Mutating a minibinder against an actinomycete dihydrofolate reductase family protein

Target sequence: MAAWINARYPETLPTHIRKLVGLDGVPNQVFDTLVMGRGTYEPALDVPATSPYSHLRQYVVSSTLTIDDPTVRVETGDPVELVRRLKAEDTGLDIYLCGGGKPAASLLPEIDEIILKSYPVVAGAGIPMFSRRFQPTLFTPARRESFDNGAQVTWLTRG

Starting binder sequence: GIVVTLESLKGLSKDELKEFIKAHIKIFKKDPDDEKFAELLEDLLKEADSISHRSLVQQIFDIVAGVIIRIRRN

The two are predicted to dock like this:
Amino acid sequence: MAAWINARYPETLPTHIRKLVGLDGVPNQVFDTLVMGRGTYEPALDVPATSPYSHLRQYVVSSTLTIDDPTVRVETGDPVELVRRLKAEDTGLDIYLCGGGKPAASLLPEIDEIILKSYPVVAGAGIPMFSRRFQPTLFTPARRESFDNGAQVTWLTRG
Amino acid sequence: GIVVTLESLKGLSKDELKEFIKAHIKIFKKDPDDEKFAELLEDLLKEADSISHRSLVQQIFDIVAGVIIRIRRN
């Protein structure tokens, strides 16, 4: 499953993992832009790798963060307005929203497809993928793939 | 089944994260195509006690992230 899905969405691997699995030479196929919250970016500040997805245009949504790397842009405003501006650019590829939390919850109306990788594991506990008020939002299960190891991939599209 | 998110990993202790890694190594090793990803997790497990909790969480997520969210351009 992992090799299969990452061959189809190689942009979603950070740059150092792409090199380790032999995908660093693959051109962008689905995404050209990444949007993430501060909490998703912050680990890059602990190491000399301030551009974790250097194959993508990278945006970090934060009111307070300053980044001294020209490949990473900090957006201090409303993430919805950022995404609407990015959607209006005619680049031919799409936007990868990386990570969860508050930015993902506020951007739910802008999300067109959610690809879920489920593993055959019972955890016994969990945290909501989107932390927002209770408001059921319908998506259509457009595709399913099952793997012999019990892993599954489900594509949910906005109906 | 479970879907792995950054927030769900942040809530686990380092010992729980190590058990999480062990479980995913077993799953990945059932598929020979996934052996490189199993090896990345095995290497991370060897380092787990010597790196910070935040670094361990991020490195697990980098390998096993359970969600791809797509926003289409107009």
């Amino acid at each position: 499953m992992a090799a299969w899905i990452n061959a189809r969405y190689p942009e979603t691997l950070p740059t150092h993992i792409r090199k380790l699995v032999g995908l660093d030479g693959v051109p962008n196929q689905v995404f050209d832009t990444l949007v993430m919250g501060r909490g998703t970016y912050e680990p890059a500040l602990d190491v000399p790798a301030t551009s974790p997805y250097s194959h993508l245009r990278q945006y970090v949504v934060s009111s307070t963060l300053t980044i001294d790397d020209p490949t990473v842009r900090v957006e201090t405003g409303d993430p919805v307005e950022l995404v609407r501006r990015l959607k209006a650019e005619d680049t031919g590829l799409d936007i990868y929203l990386c990570g969860g939390g508050k930015p993902a919850a506020s951007l739910l109306p802008e999300i067109d497809e959610i690809i879920l990788k489920s593993y055959p594991v019972v955890a016994g506990a969990g945290i909501p993928m989107f932390s927002r008020r209770f408001q059921p939002t319908l998506f259509t299960p457009a595709r399913r793939e099952s793997f012999d190891n019990g892993a599954q991939v489900t594509w949910l599209t906005r109906g | 089944g479970i879907v792995v998110t950054l927030e769900s990993l942040k809530g686990l202790s380092k010992d729980e994260l190590k058990e999480f890694i062990k479980a995913h190594i077993k799953i990945f090793k059932k598929d020979p195509d996934d052996e490189k990803f199993a090896e990345l997790l095995e290497d991370l497990l060897k380092e787990a006690d010597s790196i910070s909790h935040r670094s361990l969480v991020q490195q697990i997520f980098d390998i096993v992230a359970g969600v791809i969210i797509r926003i289409r351009r107009n």

The binder, a small helical protein, threads a C-terminal strand between the target's strands around L97 and I115. Its helices and loops meet the target's N-terminal helix, the helix bearing P43 and the loop around Y119. All structures and effects on binding here are computed predictions and may be mistaken.

Each variant is built on, and compared with, the incumbent, meaning the best design so far. Mutations are always in the binder, and the residues they contact belong to the target.

1. I2T+D31Y+R73D+N74T alters both ends and a loop. Binder I2 touches target V121 and A123, D31 hydrogen-bonds to M1, R73 forms salt bridges with D32 and E89, and N74 meets K87. The variant is predicted to bind more weakly and is dropped. Both salt bridges vanish, D73 sits near the like-charged target D90, and T74 loses its hold. Reversing a charge in acidic surroundings is the likeliest cause.

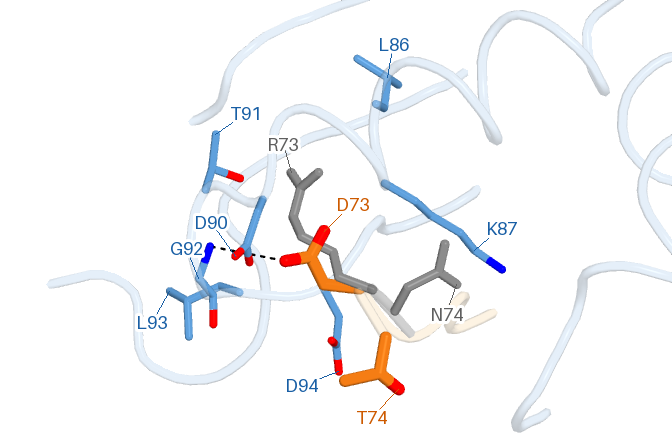
R73D and N74T near target K87, D90 and D94, with old side chains gray, new ones orange and target residues blue. Throughout, dashed lines are the polar contacts of just the one model drawn; the discussion ignores those that don't recur across predictions.

2. In Q58I+D62N+R70S, the original residues touch target P43, touch P14, and form salt bridges with D94 and E113, respectively. Computed binding is essentially unchanged, so the incumbent stays. S70 gives up both bridges but keeps its backbone hydrogen bonds, suggesting that this charge is dispensable.

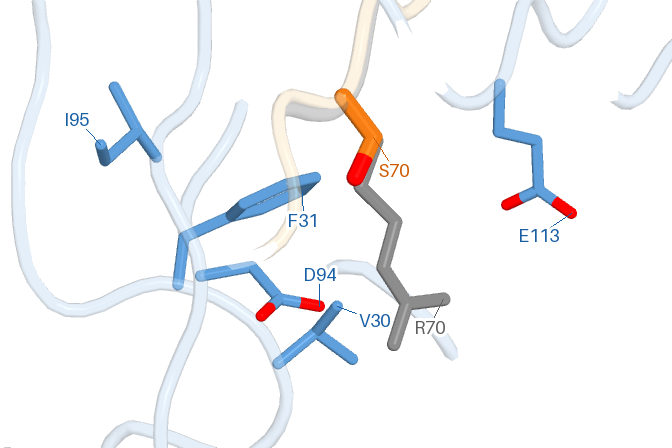
R70S beside target F31, D94 and E113.

3. I2F+I27V+Q58A replaces side chains lying against target V121 and A123, P120 and N149, and P43, respectively. It ranks level with the incumbent and is set aside. F2 retains only A123, while V27 keeps P120 and a backbone hydrogen bond to N149. New contacts from binder A23 and H24 to target V121 may offset the losses.

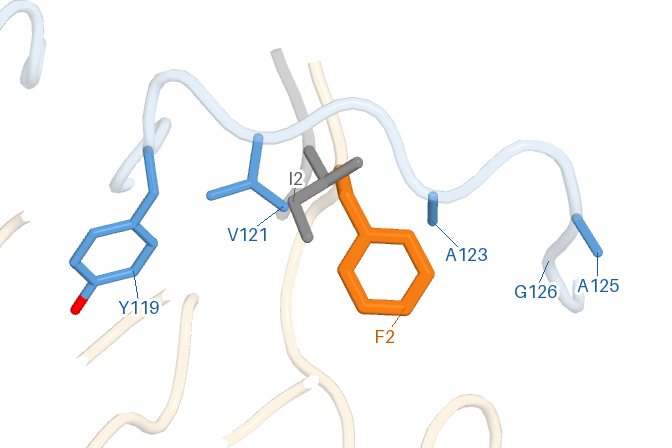
I2F near target Y119, V121 and A123.

4. Next comes G1Q+L40E+I71V+R73M. Binder G1 grazes target Y119, L40 rests on I17 and L20, I71 nestles among V83, L97 and I111, and R73 holds its salt bridges. The modelled interface deteriorates, and the variant is discarded. Q1 gains hydrogen bonds, but E40 loses I17, V71 no longer reaches V83 or I111, and methionine cannot reproduce arginine's polar network. Any of these losses could contribute.

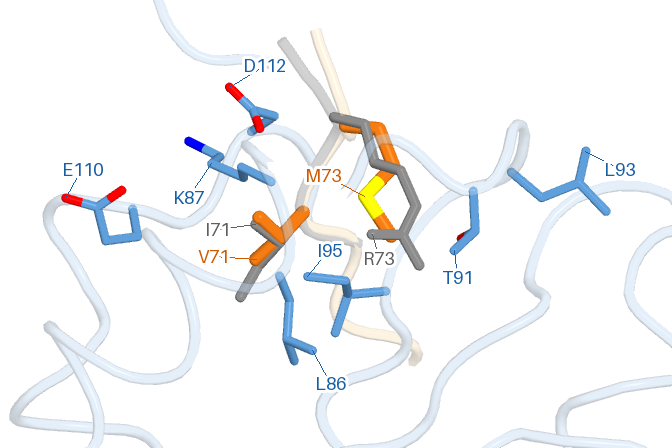
R73M and I71V among target K87, L93, I95 and E110.

5. I2F+L6M+F37Y+S55A revisits position 2, beside target V121. Binder L6 touches target T40, F37 lies against A2, A3, N6 and V21, and S55 has no lasting partner. This combination is expected to enhance affinity and becomes the incumbent. Y37 keeps the ring against the target's N-terminal helix and adds a hydrogen bond to N6. F2 preserves isoleucine's contacts, while M6 and A55 only brush the target. The hydroxyl is a plausible source of the gain, though it is not tested alone.

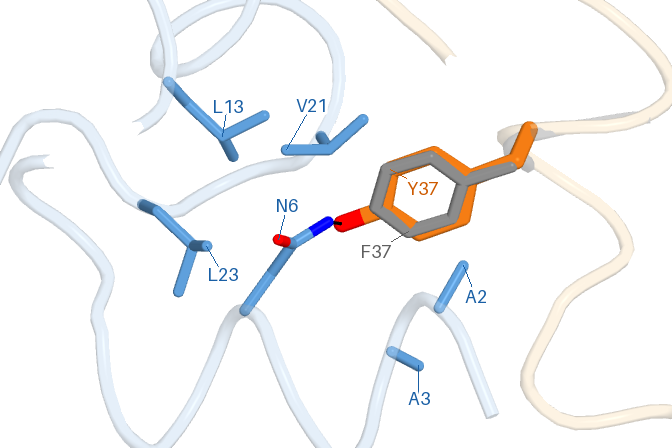
F37Y against target A2, A3, N6 and V21.

6. V4P+V67I+N74H changes residues touching target Y119, L116 and M129, and K87, respectively. Predicted affinity holds steady, and nothing is carried forward. I67 additionally reaches target I114, while P4 and H74 lose their predecessors' contacts. Either these effects cancel or each matters little.

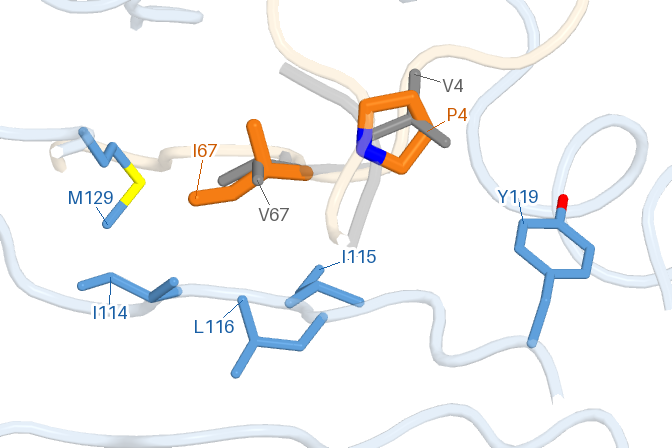
V67I and V4P with target I114, L116, Y119 and M129.

7. Before K10F+H24F+A65G+V67I, binder K10 hydrogen-bonds to the backbone of target G39, H24 touches Y119, A65 bonds to K117, and V67 lies on L116 and M129. The variant ranks about the same and is not kept. F10 finds target P43, F24 adds V121 and I67 again adds I114, while binder F61 and D62 lose contacts. Added hydrophobic contact need not bring a net gain.

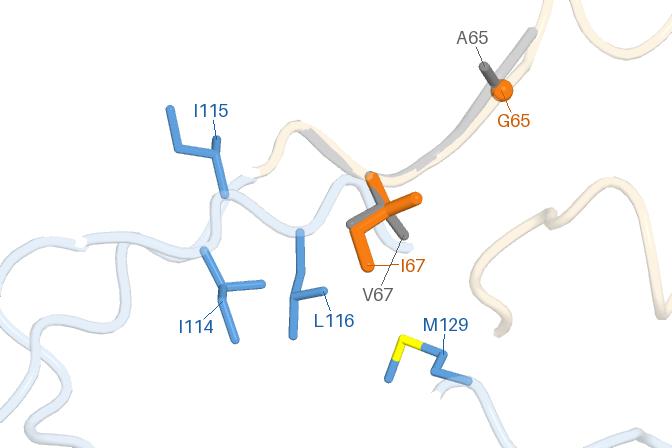
V67I and A65G near target I114, L116 and M129.

8. V4I+A23V+F28W+I63T enlarges three side chains around target Y119 and V121, including F28, which also touches A2. Binder I63 only skims target I17. Computed binding goes down, leaving the incumbent in place. W28 keeps the same partners and V23 settles against V121, but binder F2 loses V121 and its backbone bond to Y119. Crowding around this loop is one possible explanation.

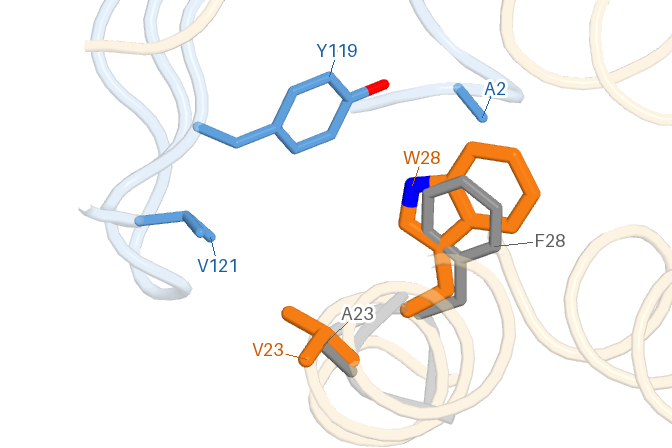
F28W and A23V beside target A2, Y119 and V121.

9. In V3A+E7H+R54Y, the first two residues initially have only marginal contacts, whereas R54 forms a salt bridge with target D46. The mutations are expected to reduce affinity and are rejected. H7 gains a hydrogen bond to target S131, Y54 loses the bridge, and binder F2 loses its contacts with Y119, V121 and A123. The loosened N-terminus may matter, but the cause is not isolated.

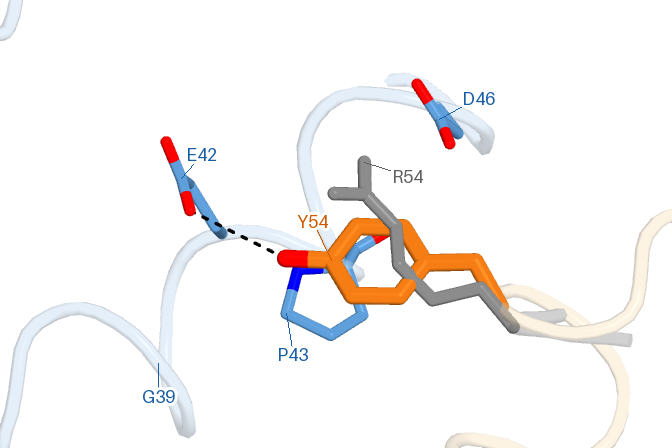
R54Y near target E42, P43 and D46.

10. G1Y+K10R+I27V+R72H involves G1 near target S118, K10 bonded to G39, I27 against Y119, P120 and N149, and R72 paired with E113. The modelled interface is no better or worse, so the incumbent remains. R10 preserves its bond, and H72 trades the salt bridge for a hydrogen bond to target D94. Binder F2 again loses Y119 and V121, so that loss alone seems insufficient to explain variant 8.

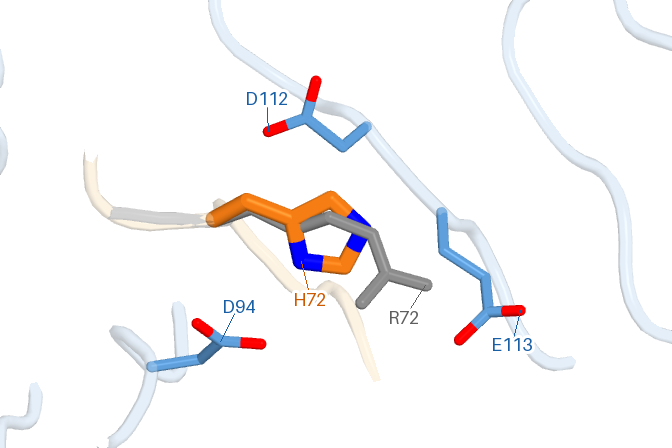
R72H beside target D94, D112 and E113.

11. D33V+D62I+R73L makes three charged residues hydrophobic. Binder D33 grazes target A3, D62 touches P14, H16 and I17, and R73 bridges D32 and E89 while hydrogen-bonding to T33 and T91. The variant is predicted to bind much more weakly and is abandoned. V33 gains contact with A3 and I62 loses H16. Leucine forfeits every polar side-chain interaction at position 73, probably the main cost.

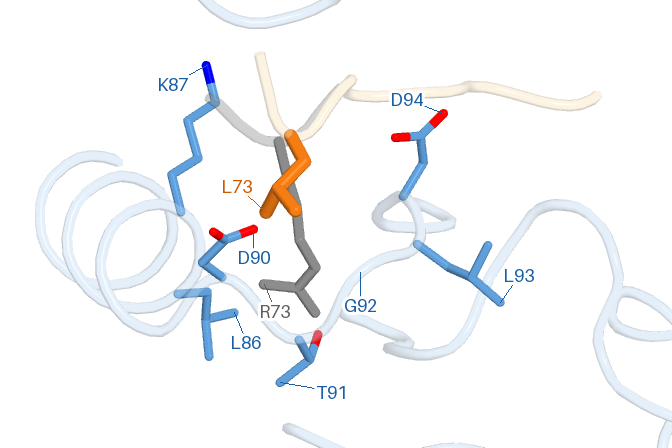
R73L near target K87, D90 and G92.

12. I27L+D33E+D34N+Y37L alters I27, bonded to target N149, and three residues facing the target's N-terminus. D33 skims A3, D34 hydrogen-bonds to the backbone of M1, A2 and A3, and Y37 bonds to N6. Computed binding falls sharply, and the incumbent stands. N34 bonds only to A3, L37 touches only A2, and L27 loses its backbone bond. Aspartate suits the exposed amide groups at a helix's start, so losing it along with the ring probably loosens this patch.

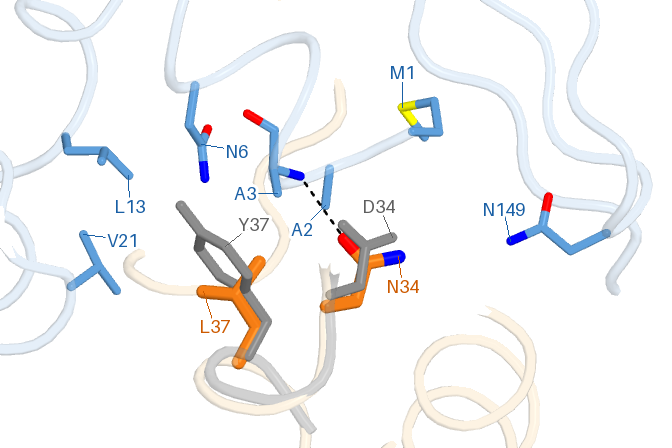
Y37L and D34N facing target M1, A2, A3 and N6.

13. With L40K+R54I+G66H, the contacts at stake are target I17 and L20, the D46 salt bridge, and a backbone bond to K117, respectively. Expected affinity is about equal, and the variant is passed over. K40 keeps both hydrophobic partners, presumably through its long aliphatic stem, and H66 adds Y119. I54 loses the bridge, making that loss a doubtful explanation for variant 9.

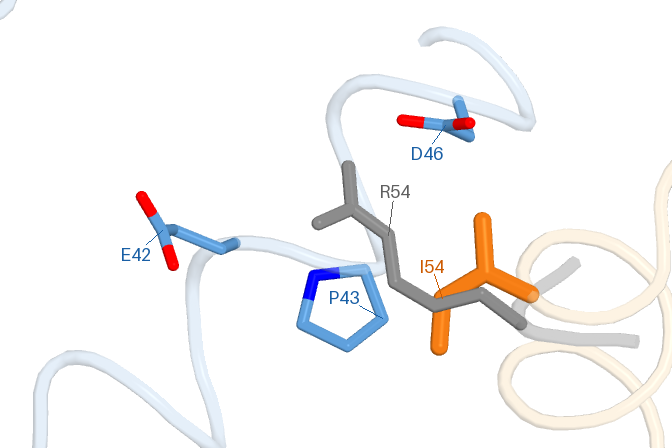
R54I alongside target E42, P43 and D46.

14. F2Y+V4L+I27K+N74S changes three residues along the target's Y119 loop, plus N74 beside target K87. It ranks far lower and is dropped. Y2 keeps its contacts, L4 and S74 lose theirs, and K27 retains only P120. Since similar losses at positions 4 and 74 are tolerated in variant 6, suspicion falls on placing lysine against a largely nonpolar surface.

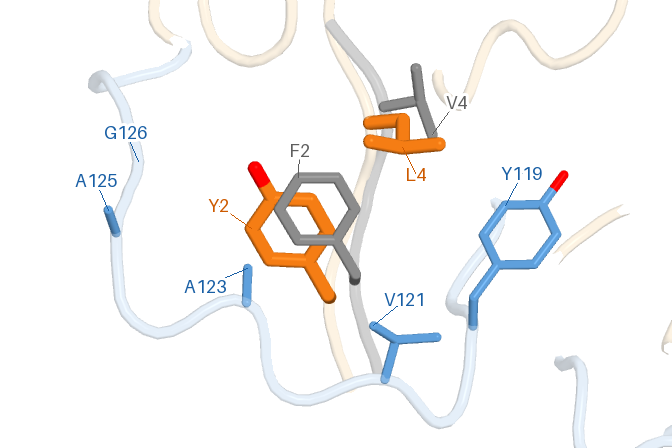
F2Y and V4L near target Y119, V121 and A123.

15. I27V+F28L+A65G shrinks binder I27 beside target P120, F28 between A2 and Y119, and A65 beside K117. Computed binding hardly moves, and the incumbent is retained. V27 and G65 keep their backbone bonds, while L28 draws back from both partners. Phenylalanine's contacts here appear modest or easily compensated.

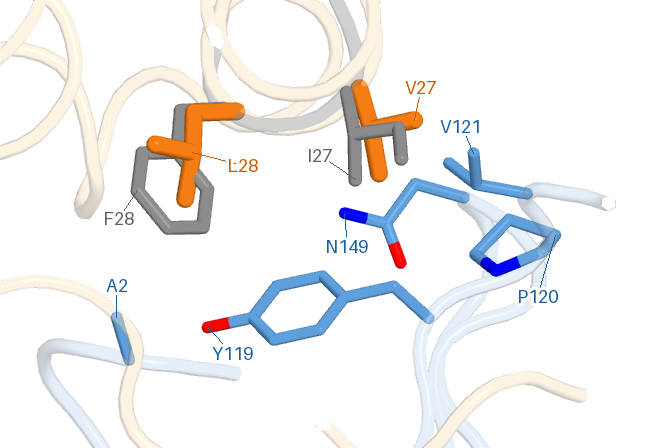
I27V and F28L among target A2, Y119, P120 and N149.

16. S8Y+H24L+F28Y replaces S8, which grazes target I127, and H24 and F28, which both touch Y119. The variant is predicted to bind more tightly and takes over as incumbent. Y28 keeps the ring's contacts and adds a hydrogen bond to Y119, L24 still rests on that residue, and Y8 remains peripheral. The new bond may explain the gain, although the three mutations cannot be separated.

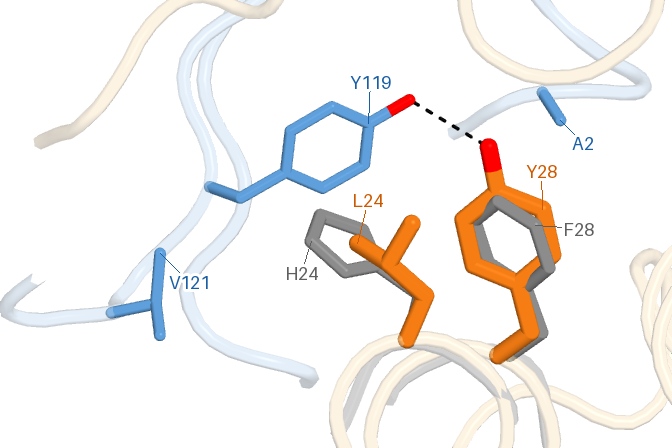
F28Y and H24L beside target A2, Y119 and V121.

17. I27H+Y37N+R70M acts on I27 beside target N149, Y37 on the target's N-terminal helix, and R70 paired with D94 and E113. The modelled interface deteriorates, so the variant is not adopted. H27 loses its backbone bond, N37 scarcely reaches the helix, and M70 loses both salt bridges. Variant 2 tolerates losing those bridges, which points toward positions 37 and 27.

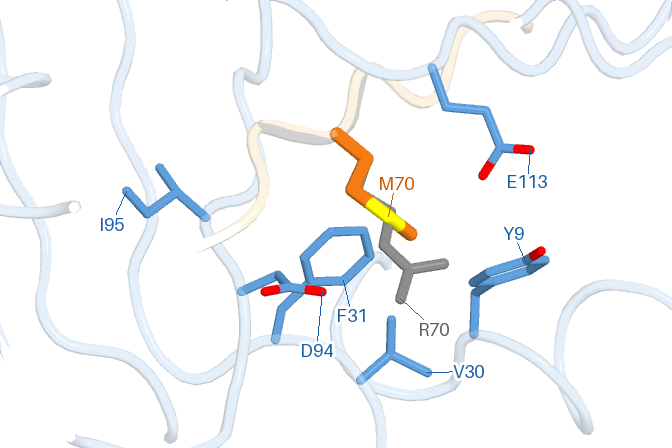
R70M near target F31, D94 and E113.

18. I27F+A55Y+G66W+R73N introduces aromatic rings where the binder meets target N149, D46 and K117, and replaces the arginine bridging D32 and E89. It is expected to reduce affinity greatly and is discarded. The rings all find contacts, though F27 loses its backbone bond. N73 keeps only a backbone bond to target D94, and is probably too short, as well as lacking the charge, to stand in for arginine.

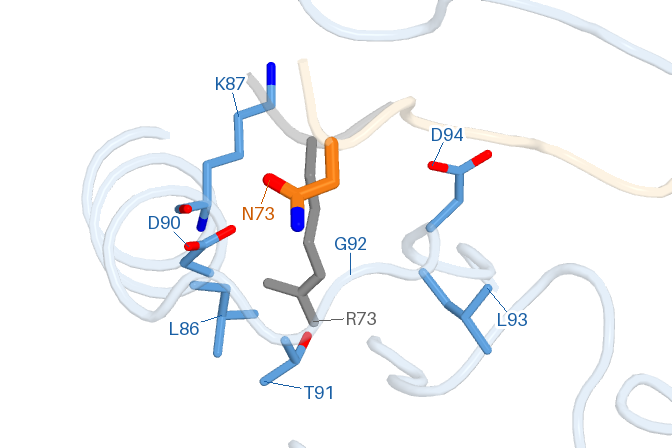
R73N near target K87, T91, L93 and D94.

The best design overall is variant 16, which carries I2F+L6M+S8Y+H24L+F28Y+F37Y+S55A. It ranks higher than the start, and its interface is predicted with confidence.

Final binder sequence: GFVVTMEYLKGLSKDELKEFIKALIKIYKKDPDDEKYAELLEDLLKEADSISHRALVQQIFDIVAGVIIRIRRN

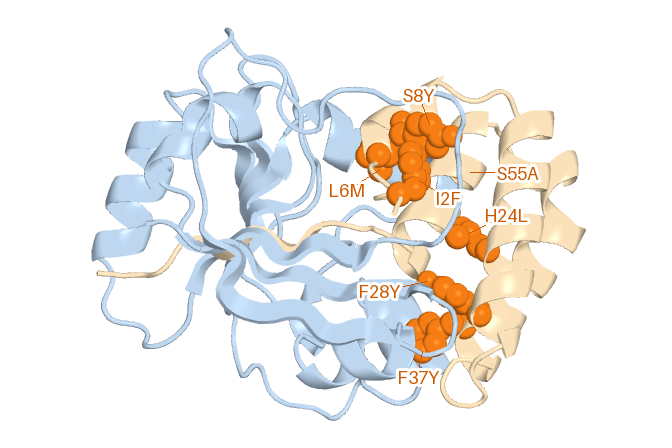
The final complex, with the target pale blue, the binder pale orange and side chains that differ from the start as orange spheres.

For this target, the predictions favor a binder strand with backbone pairing and hydrophobic side chains at positions 67, 68, 69 and 71, although 68 and 69 are never varied. They favor arginine at 73, reaching target D32 and E89: every variant replacing it ranks lower. Against the target's N-terminal helix, they favor aspartate at 34 and a ring at 37. Tyrosines at 37 and 28, hydrogen-bonding to target N6 and Y119, each accompany a predicted gain. Position 27 appears to suit isoleucine or valine, which preserve the backbone bond to target N149, whereas the binder's salt bridges at 54, 70 and 72 seem negotiable.

The predictions argue against removing the positive charge at 73, putting small side chains at 37, or using charged or bulky ones at 27. Because mutations always come in groups, each of these preferences remains an inference.